The starting design is a 114-residue nanobody set against a flagellar system protein from Pseudomonadota.

Target sequence: MYTLNNELENLLTNVVNQAQQGGKVMLDSVPVDPNMLNQFQSTMPQVKEQMKAAGKDPVLLMPPQLRPLLARYARLFAPGLHVLSYNEVPDELELKIMGALM

Starting nanobody: QVQLVESGGGLVQAEGSLRLSCLVSGDTLDYVAIGWYRQAPGKQREFVARIIGRDTISYADSVRGRFTISKDNSKKTLYLQMGSLQPEDTAVYYCRLQGRYDYWGQGTQVTVSS

Computed backbone of the complex, before any changes:
Amino acid sequence: MYTLNNELENLLTNVVNQAQQGGKVMLDSVPVDPNMLNQFQSTMPQVKEQMKAAGKDPVLLMPPQLRPLLARYARLFAPGLHVLSYNEVPDELELKIMGALM
Amino acid sequence: QVQLVESGGGLVQAEGSLRLSCLVSGDTLDYVAIGWYRQAPGKQREFVARIIGRDTISYADSVRGRFTISKDNSKKTLYLQMGSLQPEDTAVYYCRLQGRYDYWGQGTQVTVSS
């Protein structure tokens, strides 16, 4: 599995929290900075291919509030990269962390 | 670089309680999960409880409702409060820290007598 880099996780959490303070917002429709979109377009396929090259199913693990947003971008930029929140991890699943999405 | 030291094990009567501690030392900047595992004589090591990320907690079905996992970040200590103990809970209990690297403590023996 890959996780989110701590700085990226904090940035996205702040973006989502700020959007929710402005009213009811669909979590997968929160706008992000264009530079971040360009970064996802390049880094999400790389993470997917690195996990596939290691013989692993490509999974990105994150806090629940970020899952809808990052699942949308994974569908756009890296089809086949699975997005999973911490709450969706089976209780007895062995966690193997390979790295972090930057 | 990371060390995990369990304490608080011992002999306790059935229906009793026990609190385990796991002191974490060293550089832990890259971990994702911290938890407890146990191994009874002649059995494979099994999951008991863990904390994933900041506050996502999970339990094995066999301990849900009887055990409570918690942590104190200021003391760098993971806890397992064990209640309603049964002889089947007799095992060596291990603390585990998971991330890029996987760290295990030495274990602490818990023995529940009937």
């Amino acid at each position: 599995m890959y996780t989110l880099n701590n700085e990226l996780e904090n940035l996205l959490t702040n973006v989502v929290n700020q959007a929710q303070q402005g009213g009811k917002v669909m979590l997968d429709s929160v706008p992000v900075d264009p530079n971040m979109l360009n970064q996802f377009q390049s880094t999400m396929p790389q993470v997917k291919e690195q996990m596939k090259a290691a013989g692993k199913d490509p999974v990105l693990l994150m806090p629940p509030q970020l899952r809808p947003l990052l699942a949308r971008y994974a569908r756009l930029f890296a089809p086949g990269l699975h997005v999973l929140s911490y709450n969706e991890v089976p209780d007895e699943l062995e966690l193997k962390i390979m790295g972090a999405l930057m | 670089q990371v060390q995990l030291v369990e304490s608080g094990g011992g002999l306790v009567q059935a229906e009793g309680s026990l609190r385990l501690s796991c002191l974490v030392s060293g550089d832990t900047l890259d971990y994702v999960a911290i938890g407890w595992y146990r191994q009874a004589p002649g059995k494979q090591r099994e999951f008991v409880a863990r904390i994933i990320g900041r506050d996502t907690i999970s339990y094995a079905d066999s301990v849900r409702g009887r055990f409570t996992i918690s942590k104190d970040n200021s003391k760098k200590t993971l806890y397992l409060q064990m209640g309603s103990l049964q002889p089947e809970d007799t095992a060596v209990y291990y603390c585990r820290l998971q991330g890029r690297y996987d760290y295990w403590g030495q274990g602490t023996q818990v023995t529940v007598s009937s």

Residues are numbered sequentially along each chain, not by an antibody scheme. The nanobody sits mainly on helical Y86 of the target and the loop that follows it. Binder I52, in CDR2, rests against target Y86, V89 and L95, while V32, in CDR1, meets target T3, Y86 and I97. Binder R50 hydrogen-bonds to the loop's backbone at P90, D91 and L93, and binder Q98 does so at L95. Binder R64 and R96 form salt bridges with target D91 and E94, respectively.

All structures and outcomes here are computed predictions, and none has been checked by experiment. Each variant is made from, and compared with, the best design so far, called the reference. Substitutions always refer to the binder.

## Variant 1: I52V/R96H

I52 lies against target Y86, V89 and L95, and R96 in CDR3 pairs with target E94. What happens when both get shorter side chains?

Result: The predicted effect is negative, and the starting design remains the reference. The model cannot place the variant reliably. Reduced hydrophobic contact or a lost salt bridge could be responsible, since histidine is mostly uncharged.

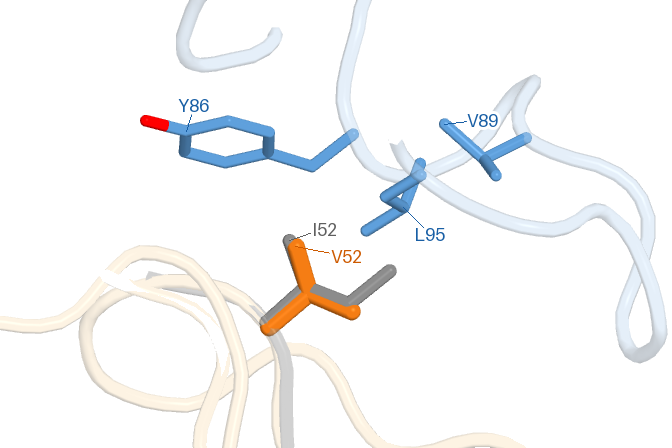
I52V is overlaid on the reference pose near target Y86, V89 and L95, with the old side chain gray, the new one orange and target residues blue. Here and below, any dashes link polar atoms that lie close in one sampled model; the text counts only contacts that most of the models share.

## Variant 2: I52L

Leucine matches isoleucine in size but branches farther from the backbone. How does it fare where I52 meets target Y86, V89 and L95?

Result: This variant is superior by the score and becomes the reference. L52 touches the same three residues, so the contacts alone do not explain the gain.

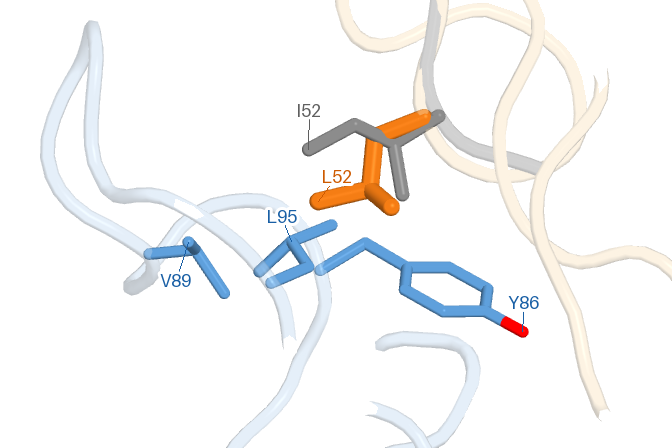
I52L is shown beside target Y86, V89 and L95.

## Variant 3: S58T/R96T

In the reference, S58 in CDR2 hydrogen-bonds to target D91, and R96 forms its salt bridge with target E94. What does threonine do at both sites?

Result: The pair is computed to be strongly unfavorable and is dropped. No dependable pose emerges. Threonine lacks arginine's reach and charge, making the salt bridge a plausible cause, although S58T may contribute.

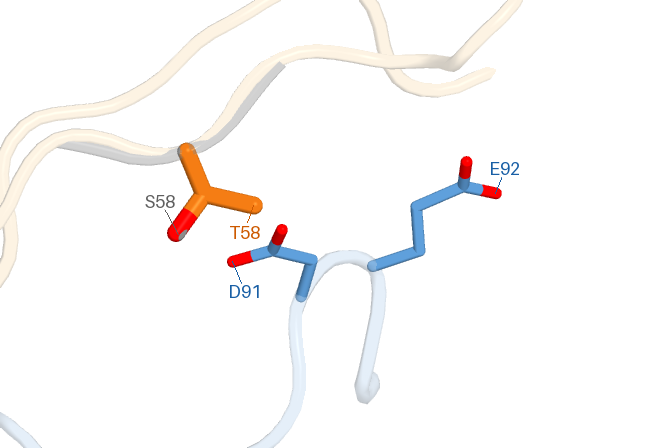
S58T is laid onto the reference pose beside target D91 and E92.

## Variant 4: R50K/S58I/R100Y

R50 in CDR2 now bonds to the backbone of target P90 and L93 and leans on L95. S58 bonds to target D91, while R100 in CDR3 grazes target I97. How does replacing all three turn out?

Result: By the model, the variant is far less likely to bind, so the reference stands. Its placement is uncertain. Isoleucine cannot make serine's side-chain hydrogen bond, and lysine offers fewer donors than arginine, but the three effects cannot be separated here.

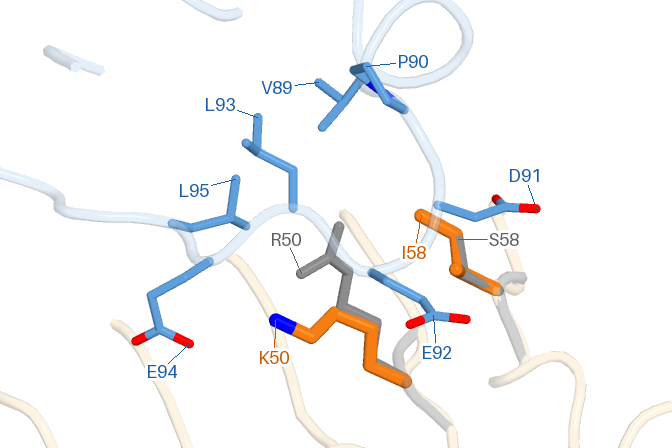
R50K and S58I are overlaid on the reference pose along target residues V89 to L95.

## Variant 5: R50I

R50 combines hydrogen bonds to target P90 and L93 with packing against target L95. What follows from a purely hydrophobic side chain here?

Result: The predicted effect is strongly negative, and R50 stays. The model finds no convincing arrangement for the complex. Isoleucine has no side-chain donor for the loop's carbonyls, which suggests that hydrophobic contact alone is insufficient.

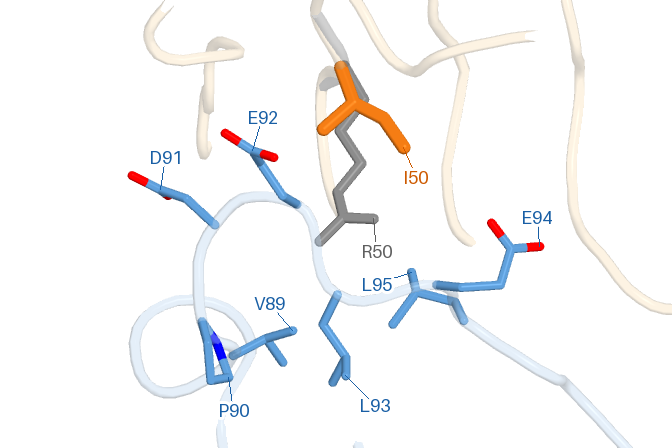
R50I is placed on the reference pose next to target residues V89 to L95.

## Variant 6: G53Y/R96H

G53 in CDR2 only brushes target Y86, while R96 pairs with target E94. What is the effect of putting a ring at each position?

Result: The variant is far inferior by the score and is discarded. With no reliable pose, the cause is open: tyrosine may crowd the interface or strain CDR2, and histidine probably gives up the salt bridge.

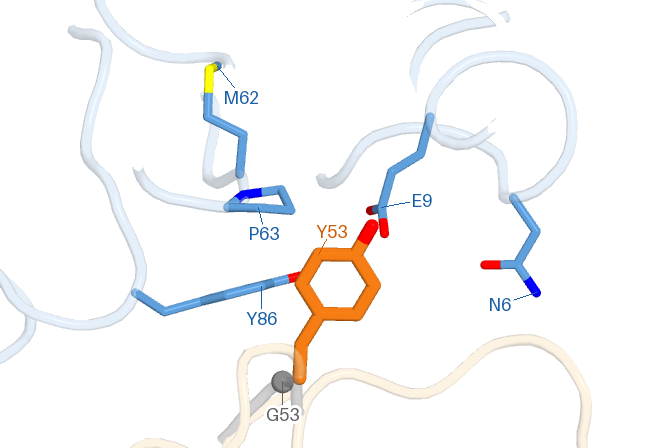
G53Y is overlaid on the reference pose among target N6, E9, M62, P63 and Y86.

## Variant 7: L29H/Y59H

L29 in CDR1 has no consistent target contact, and Y59 in CDR2 lightly touches target D91 and E92. How do two histidines compare?

Result: The predicted effect is about neutral, and the reference is kept. H29 also lacks a steady partner, and H59 just reaches target D91. These positions probably contribute little to the interface directly.

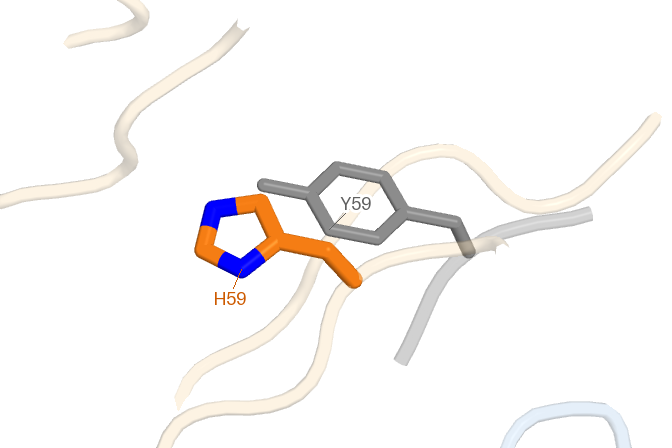
Y59H is shown with no target residue near enough to draw.

## Variant 8: R50K

R50 bonds to the target backbone at P90 and L93 and rests on L95. What happens when the only change is to lysine, the other strongly basic residue?

Result: The substitution is computed to be highly unfavorable, so arginine is retained. The variant has no trustworthy pose. Since both lysine and isoleucine fare badly, the loop appears to need arginine's flat guanidinium group, which can bridge several carbonyls.

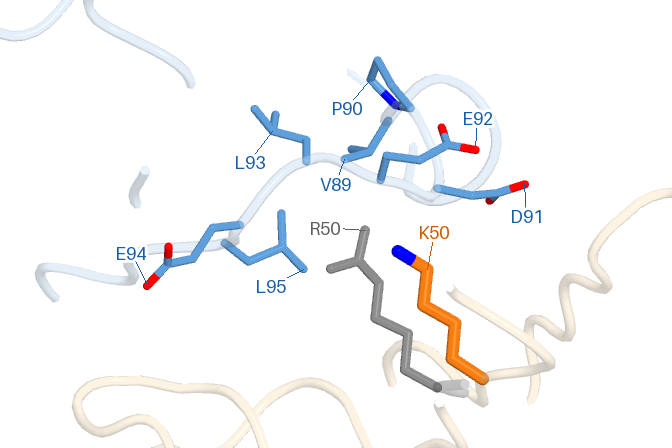
R50K is shown along target residues V89 to L95.

## Variant 9: L52I/D102N

L52 sits against target Y86, V89 and L95, while D102 in CDR3 has no regular partner. What comes of restoring isoleucine and turning the acid into an amide?

Result: The variant is more likely to bind, by the model, and becomes the reference. I52 keeps the same partners, while N102 hydrogen-bonds to target E94 and the backbone of L95. Binder G99 gains a backbone-to-backbone bond with target I97, and binder T56 reaches target N87. Binder V32 trades target T3 and Y86 for L95, and binder F47 leaves target E92.

This design differs from the start only by D102N, which points to that substitution. Removing a negative charge near target E94 probably lets CDR3 settle against the loop.

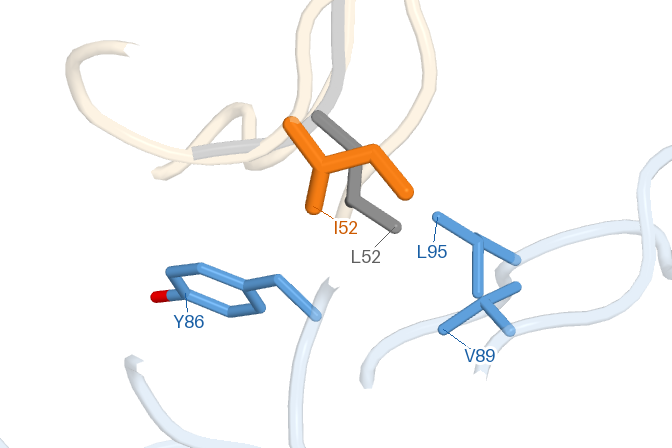
L52I is shown against target Y86, V89 and L95.

## Variant 10: A33S/R100Y

A33 in CDR1 makes marginal contact with target L95, and R100 skims target K96 through G99. How do serine and tyrosine fare in their places?

Result: The predicted effect is large and negative, leaving the reference unchanged. Y100 lies against target I97, M98 and G99, and S33 still only grazes target L95. However, binder I52 loses target V89 and L95, and R50 shifts a backbone bond from target L93 to V89. Binder R50 and S58 also gain contacts with target D91. The new hydroxyl near hydrophobic L95 may displace CDR2, though A33S is not tested alone.

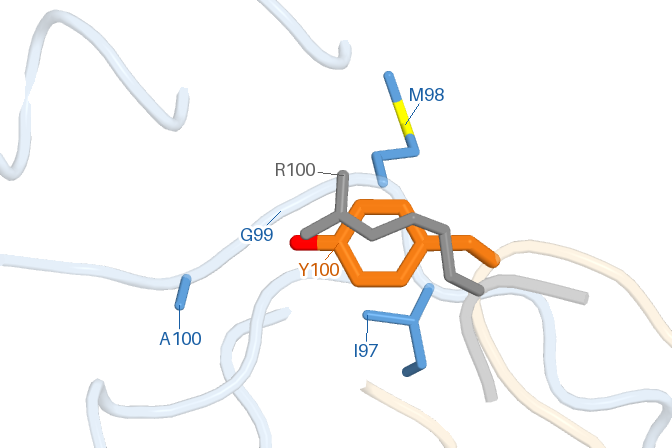
R100Y is shown beside target I97, M98, G99 and A100.

## Variant 11: G99D/R100F

Binder G99 shares a backbone hydrogen bond with target I97, and R100 loosely borders target K96 through G99. What do an acid and an aromatic ring do here?

Result: Far inferior by the score, this variant is set aside. Its position on the target is unresolved. Glycine may permit a close approach or backbone shape that aspartate prevents, but an effect of R100F cannot be excluded.

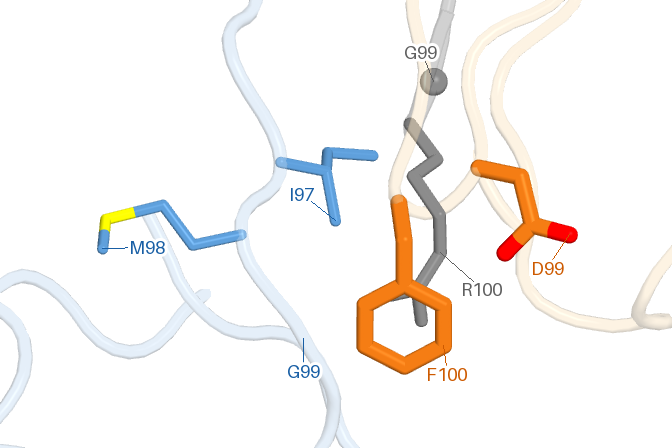
G99D and R100F are shown near target I97, M98 and G99.

## Variant 12: I52M/G53F

I52 covers target Y86, V89 and L95, and neighboring G53 scarcely reaches target Y86. How does the site respond to a longer chain and a phenyl ring?

Result: Binding is much less likely, by the model, and neither substitution is kept. No clear pose is found. Both variants with a ring at position 53 fare badly, suggesting limited room, although each carries another substitution.

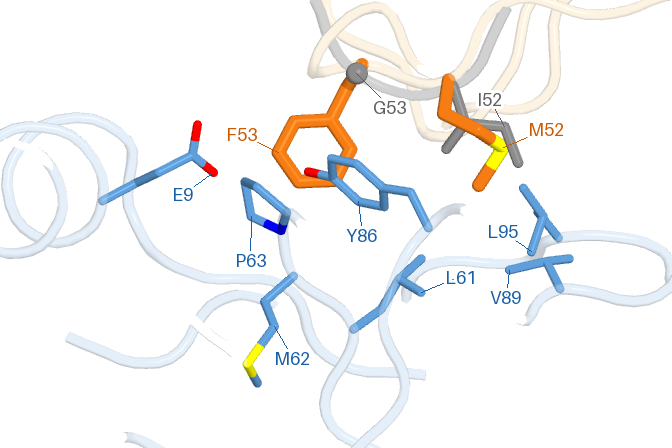
I52M and G53F are overlaid on the reference pose near target residues including M62, P63, Y86, V89 and L95.

## Variant 13: D30R/V32I/R100Y

D30 in CDR1 has no stable target contact, V32 meets target L95 and I97, and R100 skims target K96 through G99. What is the combined effect of these substitutions?

Result: The combination is computed to be favorable and becomes the reference. I32 adds target Y86 to its contacts. Y100 lies along target I97, M98 and G99 and bonds through its backbone to target K96, while R30 finds no steady partner.

Broader packing is a plausible reason, though no single substitution can take the credit. R100Y also appears in variants 4 and 10, so its companions there probably account for those losses.

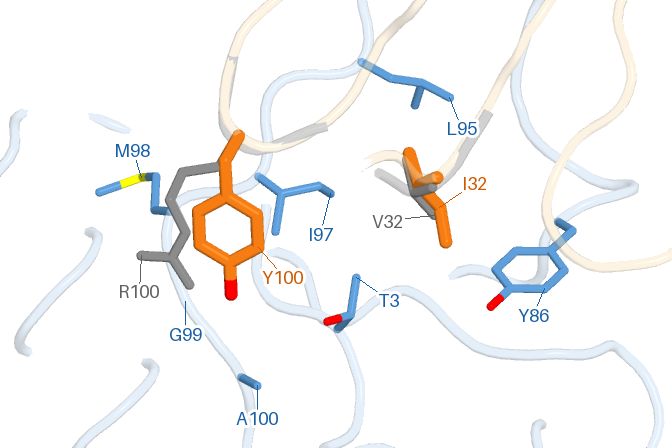
V32I and R100Y are shown with target T3, Y86, L95 and I97 through A100.

## Variant 14: L29S/Y31F

Neither L29 nor Y31 in CDR1 touches the target consistently. What happens when one becomes small and polar and the other loses its hydroxyl?

Result: The predicted effect is positive, and both substitutions enter the reference. Neither new residue makes steady contact, but binder I32 now reaches target T3. CDR1 may shift subtly, though the contacts offer little explanation.

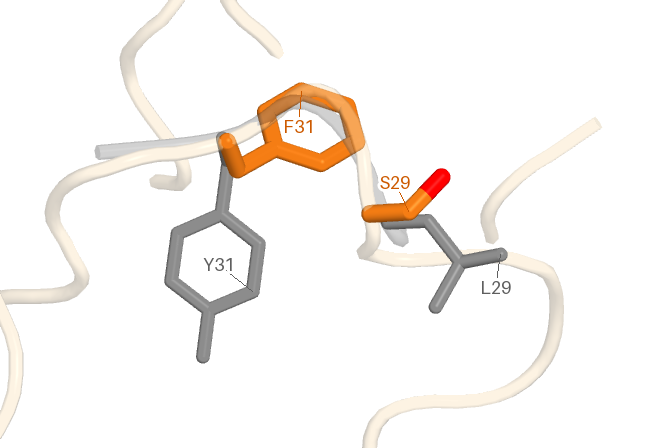
L29S and Y31F are shown with no target residue close enough to draw.

## Variant 15: G99I/Y100L

Binder G99 bonds to the backbone of target I97. Y100 covers target I97, M98 and G99, with a backbone bond to target K96. How do two branched hydrophobic residues compare?

Result: They are computed to be strongly unfavorable, and the reference holds. The model cannot settle on a pose. As in variant 11, a side chain at position 99 may obstruct backbone pairing, and losing the tyrosine ring could add to the cost.

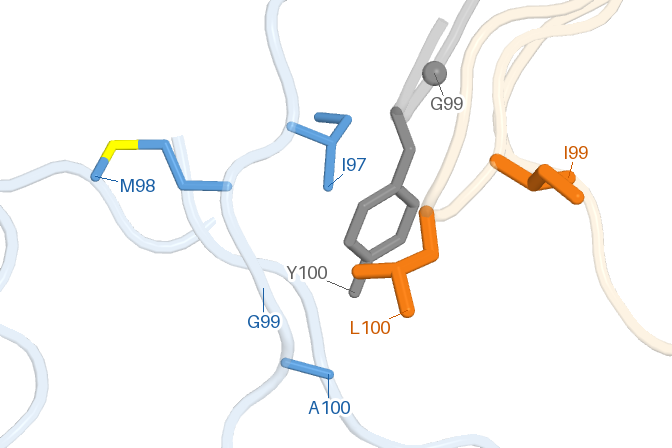
G99I and Y100L are shown beside target I97 through A100.

## Variant 16: I32V/Y100D

I32 touches target T3, Y86 and I97, while Y100 engages target K96 through G99. What follows from returning to valine and replacing the ring with an acid?

Result: The variant is far inferior by the score and is not adopted. V32 loses target T3, D100 only grazes target K96 and I97, and binder N102 loses its bond to the backbone of target L95. A short, charged side chain probably suits the hydrophobic I97 and M98 poorly, although I32V may share responsibility.

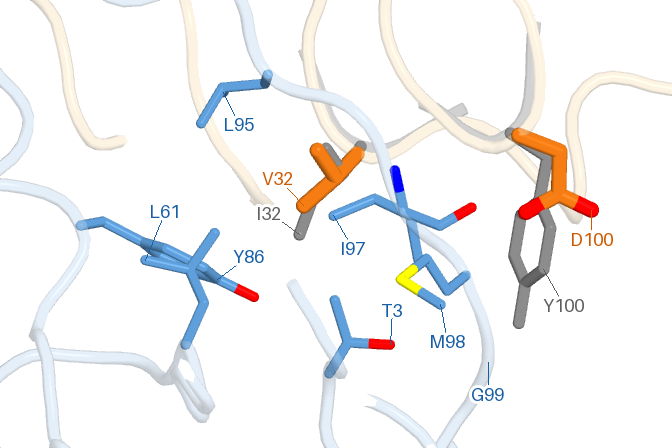
I32V and Y100D are shown with target T3, L61, Y86, L95 and I97 through G99.

## What the predictions favor

The best design is variant 14, which carries L29S/D30R/Y31F/V32I/R100Y/D102N relative to the start. It is far superior to the start by the score, and its interface is predicted with moderate confidence.

Final nanobody: QVQLVESGGGLVQAEGSLRLSCLVSGDTSRFIAIGWYRQAPGKQREFVARIIGRDTISYADSVRGRFTISKDNSKKTLYLQMGSLQPEDTAVYYCRLQGYYNYWGQGTQVTVSS

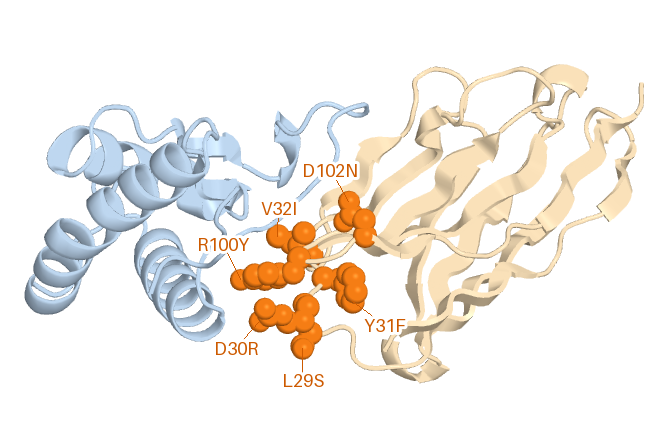
The final complex is shown with the target pale blue, the binder pale orange and side chains that differ from the start as orange spheres.

The predictions favor a binder that hydrogen-bonds along the target's loop while covering its hydrophobic side chains. Arginine at binder position 50 has the clearest support, bridging the backbone of target P90 and L93. Near target E94, the favored pairing is a positive R96 with a neutral amide, N102. Isoleucine or leucine at position 52 suits target Y86, V89 and L95. Binder I32 and Y100 extend the packing around target I97, with binder G99 pairing to its backbone.

The predictions argue against replacing R50, even with lysine, and against an acid at position 102. On the weaker evidence of combined substitutions, they also disfavor losing R96, a ring at 53, serine at 33, an acid at 100 and replacing the glycine at 99.